# Minibinder mutations against a halobacterial Nudix hydrolase domain protein

The target was a Nudix hydrolase domain-containing protein from Halobacteria, and the sequence used may represent a single domain. Its binding site combined a strand rich in charged residues with a neighboring helix and loop.

Target sequence: MTDNDLAERSRERVADWLAALRERYDGFERVEKRWELAPDAYERDRERIAAGANGGGGIWVTNDDGEVLLVRNEGDEGWADPGGKREAGESFEAAARREVREETAVRATITGLREAHVLELVDETDPRRPSLASLIAIFDGEYAGGDPRPREGEIAAAEWVVSPPEAVLYPEVADRPYPASE

Starting 64-residue minibinder: MYTVEVTIVDVDDDRNELRVRYRITTGAGGEEDYSKYFPITPDFDFDAVAARAERLAELIARLQ

Predicted complex (target, then binder):
């Protein structure tokens, strides 16, 4: 399969996923982002996409006190919702639940789709390489058990918060609802 | 220093979404675009989306 063939298939796959999500969920937001990747990161994503492991998912988890579950990854200064990469054959919902549990030990029940992030993945050193398309699904979810415990070696902290942290990994983290501070 | 200009534009009717474009301008004159699409539901509140867009623009400017 050529790089151009893979890029075209990735765009078609993302379009199909968005269509399917629109059939299952109402009212979710869509965000378009361009990620300029170092060549090693681009190649890793290309290989994942070729293997059918495109995309990722996370959950905006709230509890009965109106707190939000956030993580800070090892090496990052900003906080984000827990989540990670989708595996081949895995639904976005399954990936999101699995990643939240792996990263934080928390279980969550998905209650809806909040956002779909449509990504254009670009090799920052060679703009003639085709861009690849990916999708990250951010769900809403309710706390269903477990005490937050960061995954050793990957997550530096996992905490319930009442309001947006000062440092966030991406803007949407500060833009989403924090019910305890309403 | 960064500035962020917000422009609200209509989006593809097939998707029934409102596009909000955030144009990020650096002090060196570089420009980048960030787009967010809000679903146009029956209870859509244009003023609320516009106010939220302005708050997000302030956050983007601080994060740069």
């Amino acid at each position: 399969m050529t790089d151009n063939d893979l890029a075209e298939r990735s765009r078609e796959r993302v379009a199909d996923w968005l269509a399917a999500l629109r059939e299952r969920y109402d009212g979710f937001e869509r965000v378009e982002k361009r990620w300029e990747l170092a060549p090693d990161a681009y190649e890793r994503d290309r290989e994942r996409i070729a293997a059918g492991a495109n995309g990722g998912g996370g959950i905006w988890v709230t509890n009965d006190d109106g707190e939000v579950l956030l993580v800070r990854n090892e090496g990052d200064e900003g906080w984000a919702d827990p989540g990670g990469k989708r595996e081949a054959g895995e639904s976005f919902e399954a990936a999101a639940r699995r990643e939240v549990r792996e990263e934080t030990a928390v279980r969550a029940t998905i209650t809806g789709l909040r956002e779909a992030h449509v990504l254009e993945l670009v090799d920052e050193t060679d703009p003639r390489r085709p861009s690849l398309a990916s999708l990250i699904a951010i769900f809403d979810g309710e706390y269903a058990g477990g005490d937050p415990r960061p995954r050793e070696g990957e997550i530096a902290a996992a905490e319930w918060v009442v309001s947006p942290p000062e440092a966030v990994l991406y803007p949407e983290v500060a833009d989403r609802p924090y019910p305890a501070s309403e | 220093m960064y500035t962020v200009e917000v422009t609200i534009v209509d989006v593809d009717d097939d998707r029934n979404e409102l596009r909000v474009r955030y144009r990020i301008t650096t002090g060196a004159g570089g420009e980048e675009d960030y787009s967010k699409y809000f679903p146009i539901t029956p209870d859509f509140d244009f003023d609320a989306v516009a106010a939220r867009a302005e708050r997000l623009a302030e956050l983007i400017a601080r994060l740069q």

All structures and outcomes described here came from computation, and no affinity was measured.

In the starting model, the binder's third strand paired with the target strand, with backbone hydrogen bonds from binder Ser35 to target Glu32 and from binder Tyr37 to target Arg30. The binder's helix set Leu56, Leu59, Ile60 and Leu63 around target Pro171. Binder Lys36 and Arg52 formed salt bridges with target Glu29 and Asp175, as did binder Glu17 with target Arg22 and Arg30.

Each trial introduced mutations into the best binder so far, called the reference, and was compared with it.

## Trial 1: Glu32→Asn/Tyr34→Gln

The predicted effect of Glu32→Asn/Tyr34→Gln was improved target engagement relative to the starting design. Both positions lay on the binder's third strand. Glu32 had made no lasting contact, whereas Asn32 rested against target Arg34 and hydrogen-bonded to its backbone. Binder Tyr34 had touched target Val31 and Lys33 and hydrogen-bonded to Glu172; Gln34 kept only the Lys33 contact. Binder Arg15 also lost a backbone hydrogen bond with target Arg22.

The short amide of asparagine may have helped secure the end of the strand pairing, though this trial could not separate the mutations. Both were carried forward.

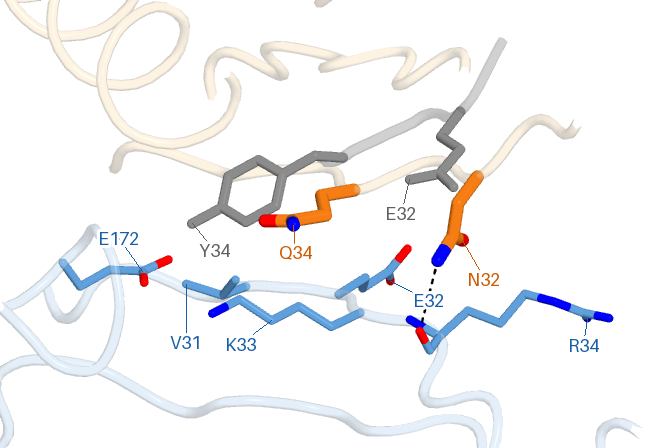
Glu32→Asn/Tyr34→Gln is shown with the old side chains in gray, the new ones in orange, and target residues including Lys33, Arg34 and Glu172 in blue. In every panel, a dashed line is a polar contact in that particular model; some don't hold up in repeat predictions, and the text doesn't count them.

## Trial 2: Glu17→Asp/Gln34→Ile

The modeled complex bearing Glu17→Asp/Gln34→Ile was much looser than that of the reference. On the binder's second strand, Glu17 had formed a salt bridge with target Arg30, which the shorter aspartate hardly reached. Binder Ile34 kept the contact with target Lys33 and added Trp35.

Elsewhere, binder Asn32 moved its hydrogen bond from the backbone of target Arg34 to that of Glu36, binder Lys36 lost target Glu29, and binder Asp13 gained a salt bridge with target Arg30. These shifts suggested a disturbed strand pairing, for which either mutation could have been responsible. Neither was kept.

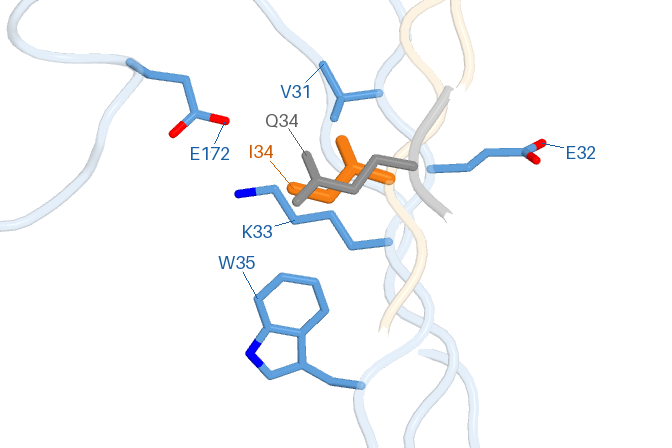
Gln34→Ile is shown beside target Val31, Lys33, Trp35 and Glu172.

## Trial 3: Lys36→Arg/Arg62→Ala

Modeling suggested that, upon Lys36→Arg/Arg62→Ala, the binder gained affinity for the target. On the third strand, Lys36 had formed salt bridges with target Glu29 and Asp175. Arg36 paired with target Glu172 instead and still lay against Val31, although it came near the positive charge of target Lys33. Position 62, on the binder's helix, made no persistent contact before or after.

Arginine's longer reach and broad charged group plausibly suited this acidic patch, but an indirect contribution from Ala62, such as stabilizing the helix, remained possible. The double mutant became the reference.

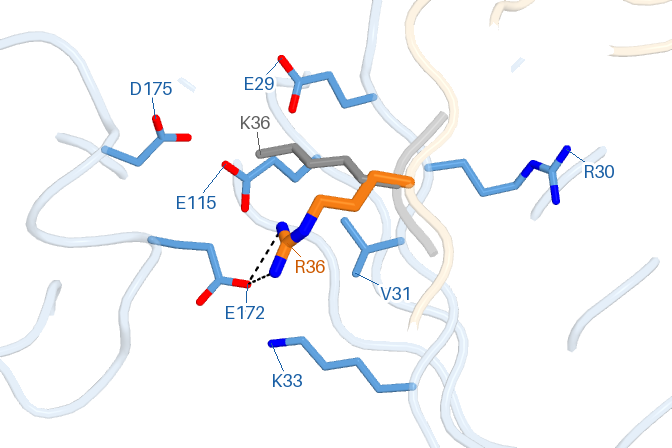
Lys36→Arg is shown among target Glu29, Val31, Lys33, Glu172 and Asp175.

## Trial 4: Asn32→Ser/Gln34→Tyr

For Asn32→Ser/Gln34→Tyr, predicted binding was sharply down. Binder Ser32 lost both the packing and the hydrogen bond that asparagine had made with target Arg34, perhaps because serine was too short. Binder Tyr34 touched target Val31 as well as Lys33, and binder Arg36 gained a salt bridge with target Glu29 while moving away from Lys33. These apparent gains did not compensate, and the reference stayed as it was.

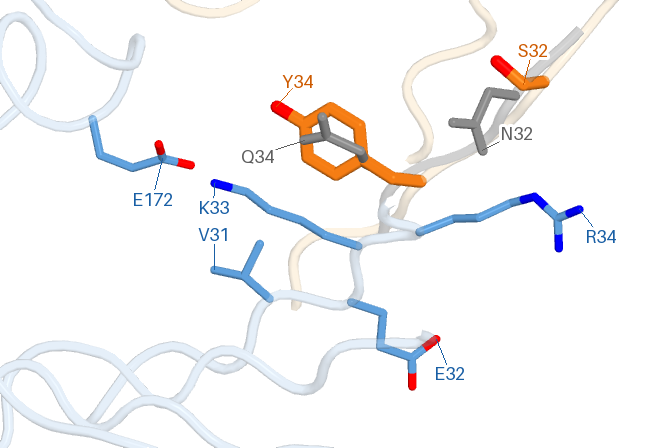
Asn32→Ser/Gln34→Tyr is shown alongside target Val31, Lys33 and Arg34.

## Trial 5: Gln34→Tyr

The Gln34→Tyr variant was predicted to bind far worse than the reference. Tyrosine retained the contact with target Lys33, added Val31 and hydrogen-bonded to Glu172. Farther away, however, binder Pro39 lost contact with target Phe28, and binder Leu59 with target Pro171.

This single mutation showed that glutamine was preferred in this background, even though tyrosine had richer local contacts. One possible reason was that accommodating the bulky ring shifted the rest of the interface. Gln34 was retained.

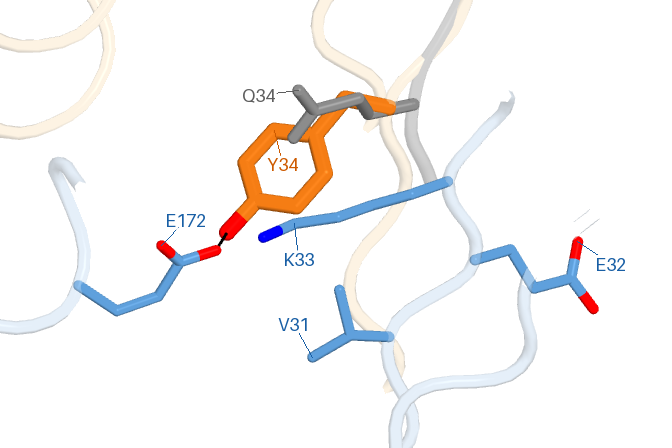
Gln34→Tyr is shown with target Val31, Glu32, Lys33 and Glu172.

## Trial 6: Gln34→Val/Arg36→Val

When the binder was modified through Gln34→Val/Arg36→Val, its computed affinity fell steeply. In the reference, Gln34 had lain against target Lys33, while Arg36 had touched target Val31 and formed a salt bridge with Glu172. The variant could not be placed reliably on the target, so its contacts could not be interpreted. Valine generally suits strands, but it may have lacked the reach and polarity needed opposite this charged surface. The mutations were discarded.

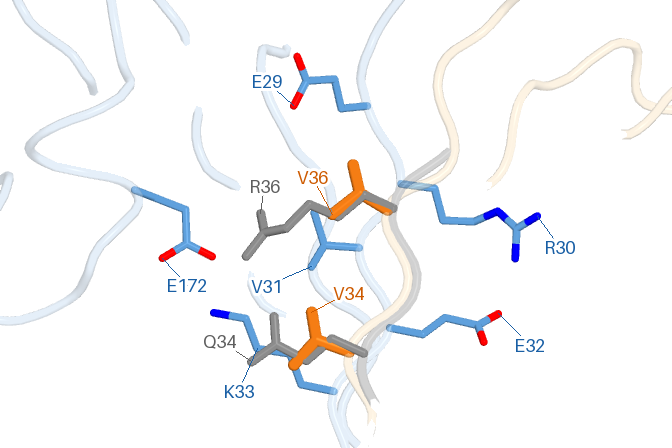
Gln34→Val/Arg36→Val is shown with target Glu29, Val31, Lys33 and Glu172.

## Trial 7: Gln34→Tyr/Arg36→Val

The predicted effect of Gln34→Tyr/Arg36→Val was greatly reduced target engagement. Binder Val36 sat against target Glu29 and Val31 but could not replace arginine's salt bridge with Glu172. Binder Tyr34 again added contacts with target Val31 and Glu172. Meanwhile, binder Asn32 lost its hydrogen bond to the target backbone, and binder Leu56 and Leu59 came away from target Pro171.

Since tyrosine alone had already been very costly, the cost of valine could not be judged. The reference was unchanged.

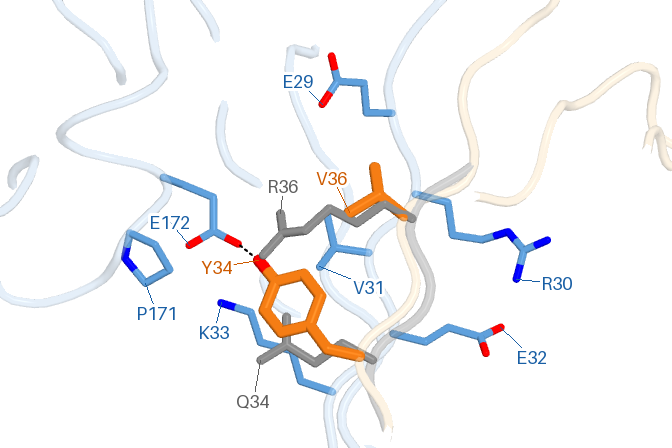
Gln34→Tyr/Arg36→Val is shown near target Glu29, Val31, Lys33, Pro171 and Glu172.

## Trial 8: Arg52→Lys

The complex bearing Arg52→Lys was expected to be looser than that of the reference. From the binder's helix, both arginine and lysine formed salt bridges with target Glu29 and Asp175, so the contacts did not explain the difference. Arginine's flat guanidinium group may have spanned the carboxylates with better geometry than lysine's amine. Arg52 stayed.

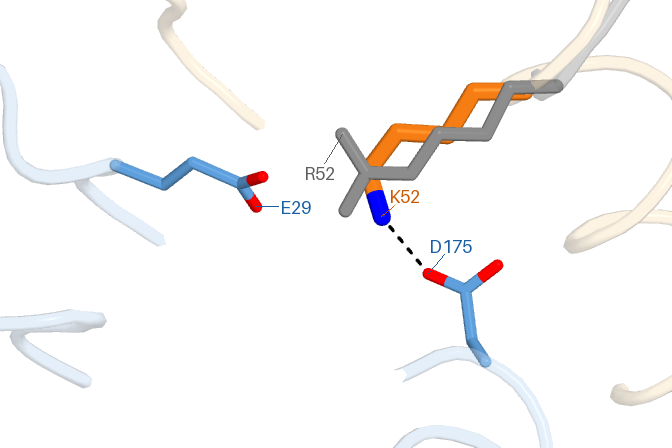
Arg52→Lys is shown with target Glu29 and Asp175.

## Trial 9: Leu59→Val/Leu63→Gln

Modeling suggested that, upon Leu59→Val/Leu63→Gln, the binder lost much of its affinity. On the binder's helix, the smaller Val59 still met target Pro171 and Ala174 but no longer reached Asp175. Binder Leu63 had covered target Val168, Tyr170 and Pro171; Gln63 packed only against Pro171, while hydrogen-bonding to the backbone of Val168.

The new polar bond apparently did not repay the reduced nonpolar coverage of this patch, although each mutation's share was unknown. Neither was adopted.

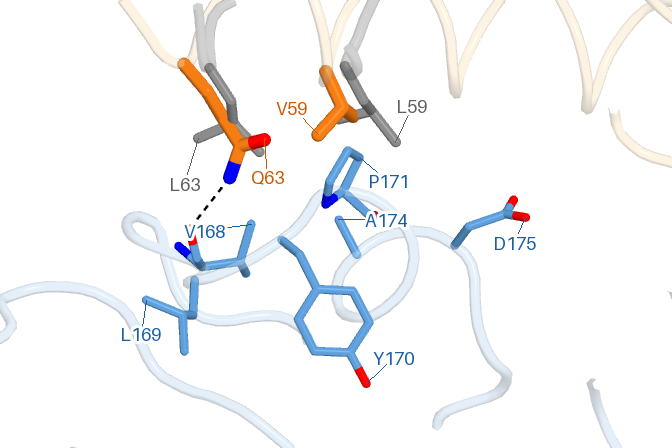
Leu59→Val/Leu63→Gln is shown with target Val168, Tyr170, Pro171, Ala174 and Asp175.

## Trial 10: Glu17→Asp/Leu59→Gly

For Glu17→Asp/Leu59→Gly, predicted binding was down. Binder Asp17 lost the salt bridges that glutamate had made with target Arg22 and Arg30 in this reference. Binder Gly59 only grazed target Pro171, where leucine had covered Pro171, Ala174 and Asp175. Both mutations shortened a contacting side chain, and glycine may also have weakened the helix, so either could have contributed. The reference was kept.

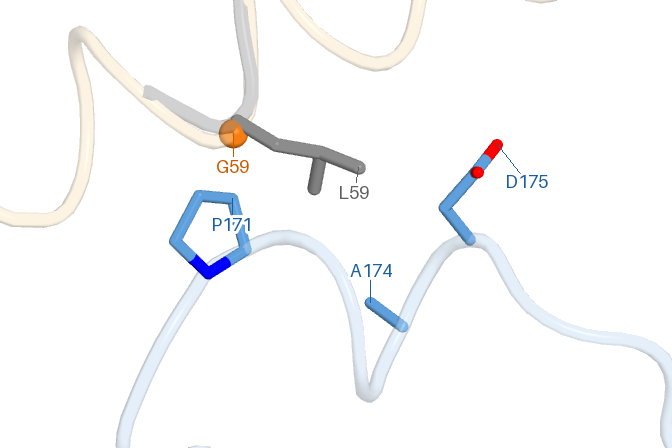
Leu59→Gly is shown opposite target Pro171, Ala174 and Asp175.

## Trial 11: Phe38→Asn

The Phe38→Asn variant was predicted to bind better than the reference. On the binder's third strand, phenylalanine had simply rested against target Glu29. Asparagine preserved that contact and added a hydrogen bond. Binder Arg36 also gained a salt bridge with target Glu29, although binder Pro39 lost target Phe28 and binder Leu59 lost target Asp175.

An amide able to donate hydrogen bonds was probably a better neighbor for the carboxylate than an aromatic ring. As the only mutation, Phe38→Asn accounted for the gain, and it entered the reference.

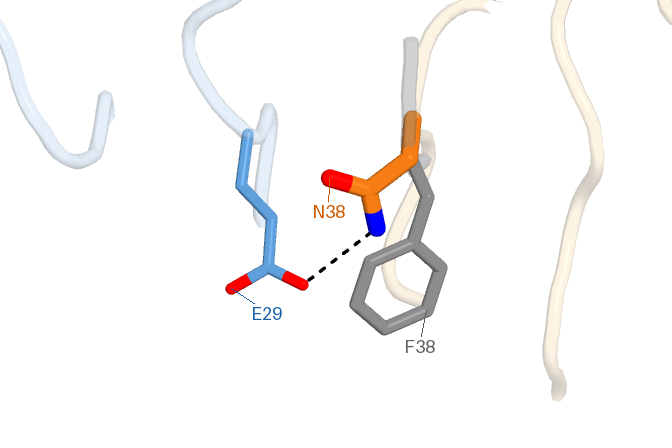
Phe38→Asn is shown next to target Glu29.

## Trial 12: Gln34→Tyr/Ser35→Gly

With the binder modified through Gln34→Tyr/Ser35→Gly, its computed affinity fell far below that of the new reference. Binder Gln34 had contacted target Lys33, and binder Ser35 had paired with the backbone of target Glu32. No dependable bound arrangement emerged for the variant. It combined a previously unfavorable tyrosine with a glycine that may have made the pairing strand too flexible. Both were dropped.

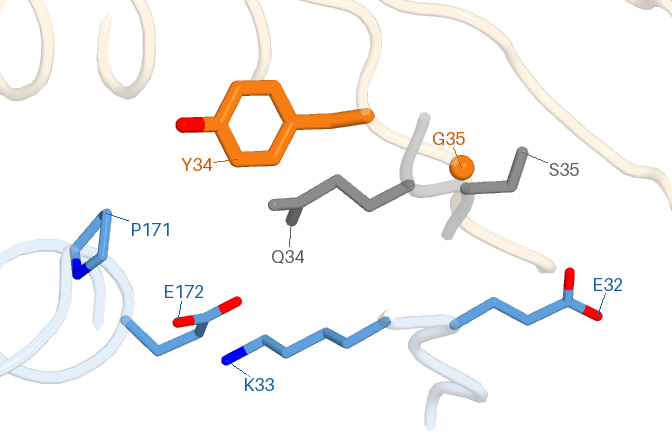
Gln34→Tyr/Ser35→Gly is shown with target Glu32, Lys33, Pro171 and Glu172.

## Trial 13: Glu17→Ala/Ser35→Gly

The predicted effect of Glu17→Ala/Ser35→Gly was a large reduction in target engagement. The binder's placement was again too uncertain to describe new contacts. Alanine could not supply the salt bridge that binder Glu17 had made with target Arg30, and glycine might have loosened the pairing with target Glu32. Their effects could not be separated, and neither was carried forward.

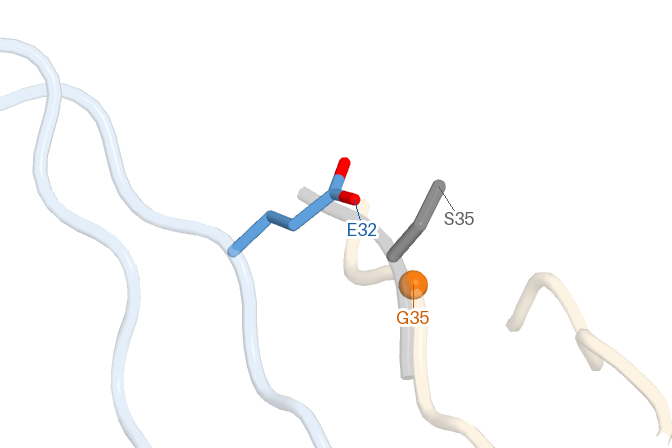
Ser35→Gly is shown with target Glu32.

## Trial 14: Arg15→Ser/Gln34→Tyr

The modeled complex bearing Arg15→Ser/Gln34→Tyr was much looser than that of the reference. In a binder loop, Arg15 had touched target Arg22 and sat near the like charges of Arg22 and Arg30. Serine removed that possible repulsion along with the contact. Binder Tyr34 added its familiar contacts with target Val31 and Glu172, while binder Arg36 lost packing against target Glu29 and Glu172 and gained a salt bridge with Glu115.

The result was consistent with the earlier tyrosine penalty and left the effect of Ser15 unresolved. The reference stood.

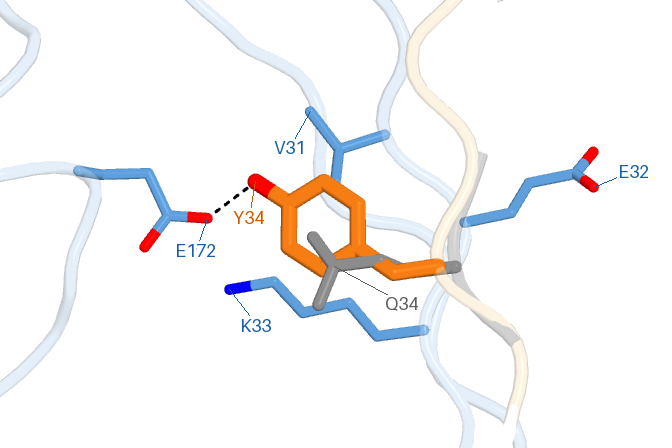
Gln34→Tyr is shown beside target Val31, Glu32, Lys33 and Glu172.

## Trial 15: Ser35→Gly

Modeling suggested that, upon Ser35→Gly alone, the binder suffered a large loss of affinity. Glycine kept the backbone hydrogen bond with target Glu32, so the local contact did not explain the result. Elsewhere, binder Asn32 lost its hydrogen bond to the backbone of target Arg34, and binder Arg15 lost its packing against target Arg22. Glycine is flexible and a poor strand former, so it probably left the strand less well organized for pairing. Ser35 was retained.

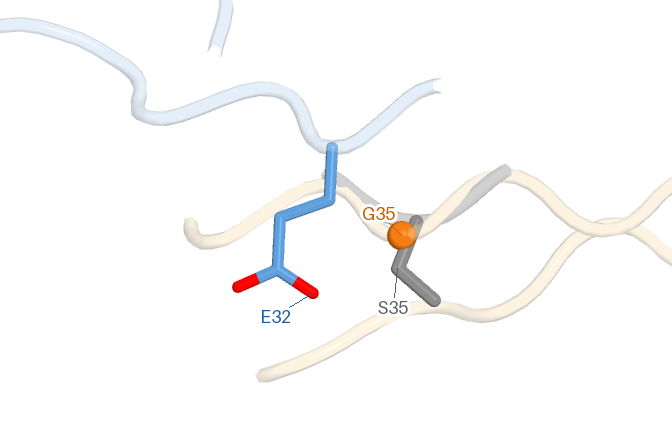
Ser35→Gly is shown opposite target Glu32.

## The final design

The best design was the reference established in trial 11, carrying Glu32→Asn/Tyr34→Gln/Lys36→Arg/Phe38→Asn/Arg62→Ala. It was predicted to bind far better than the starting design, and its interface was modeled with confidence.

Final sequence: MYTVEVTIVDVDDDRNELRVRYRITTGAGGENDQSRYNPITPDFDFDAVAARAERLAELIAALQ

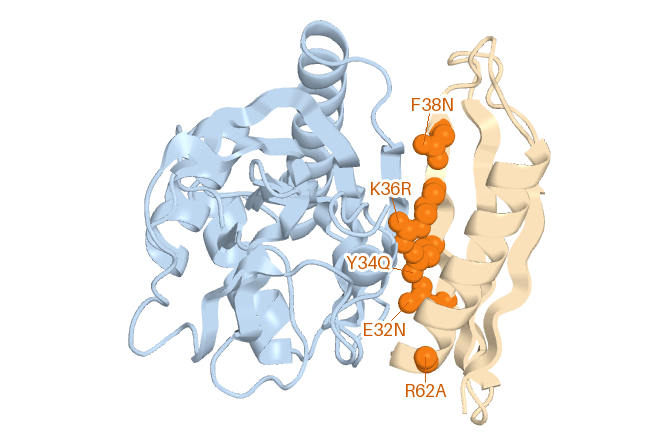
The whole final complex is shown with the target in pale blue, the binder in pale orange, and the side chains that differ from the start as orange spheres.

## What the target wanted from a binder

The predictions favored a well-ordered binder strand, paired through the backbones of Ser35 and Tyr37 with target Glu32 and Arg30. Along it, they favored amide side chains: Asn32 reaching the backbone of target Arg34, Gln34 against target Lys33, and Asn38 bonding to target Glu29. Single mutations supported the choices at positions 34 and 38, while Asn32 was tested only in combinations.

Around the strand, the preferred designs used long, complementary charges. Binder Arg36 and Arg52 faced the target's acidic Glu29, Glu172 and Asp175, and binder Glu17 faced target Arg30. On the binder's helix, the large aliphatic Leu56, Leu59, Ile60 and Leu63 covered target Pro171 and its neighbors. Of these charged and nonpolar positions, only 52 was varied alone.

The predictions argued most clearly against tyrosine at binder position 34 and glycine at 35, and less strongly against lysine at 52 and phenylalanine at 38. Combinations that shortened positions 17, 32 or 59, put valine at 36, placed isoleucine or valine at 34, or made 63 polar also fared worse than their references. Extra contacts at a mutated position were a poor guide when the strand pairing or helix packing suffered elsewhere.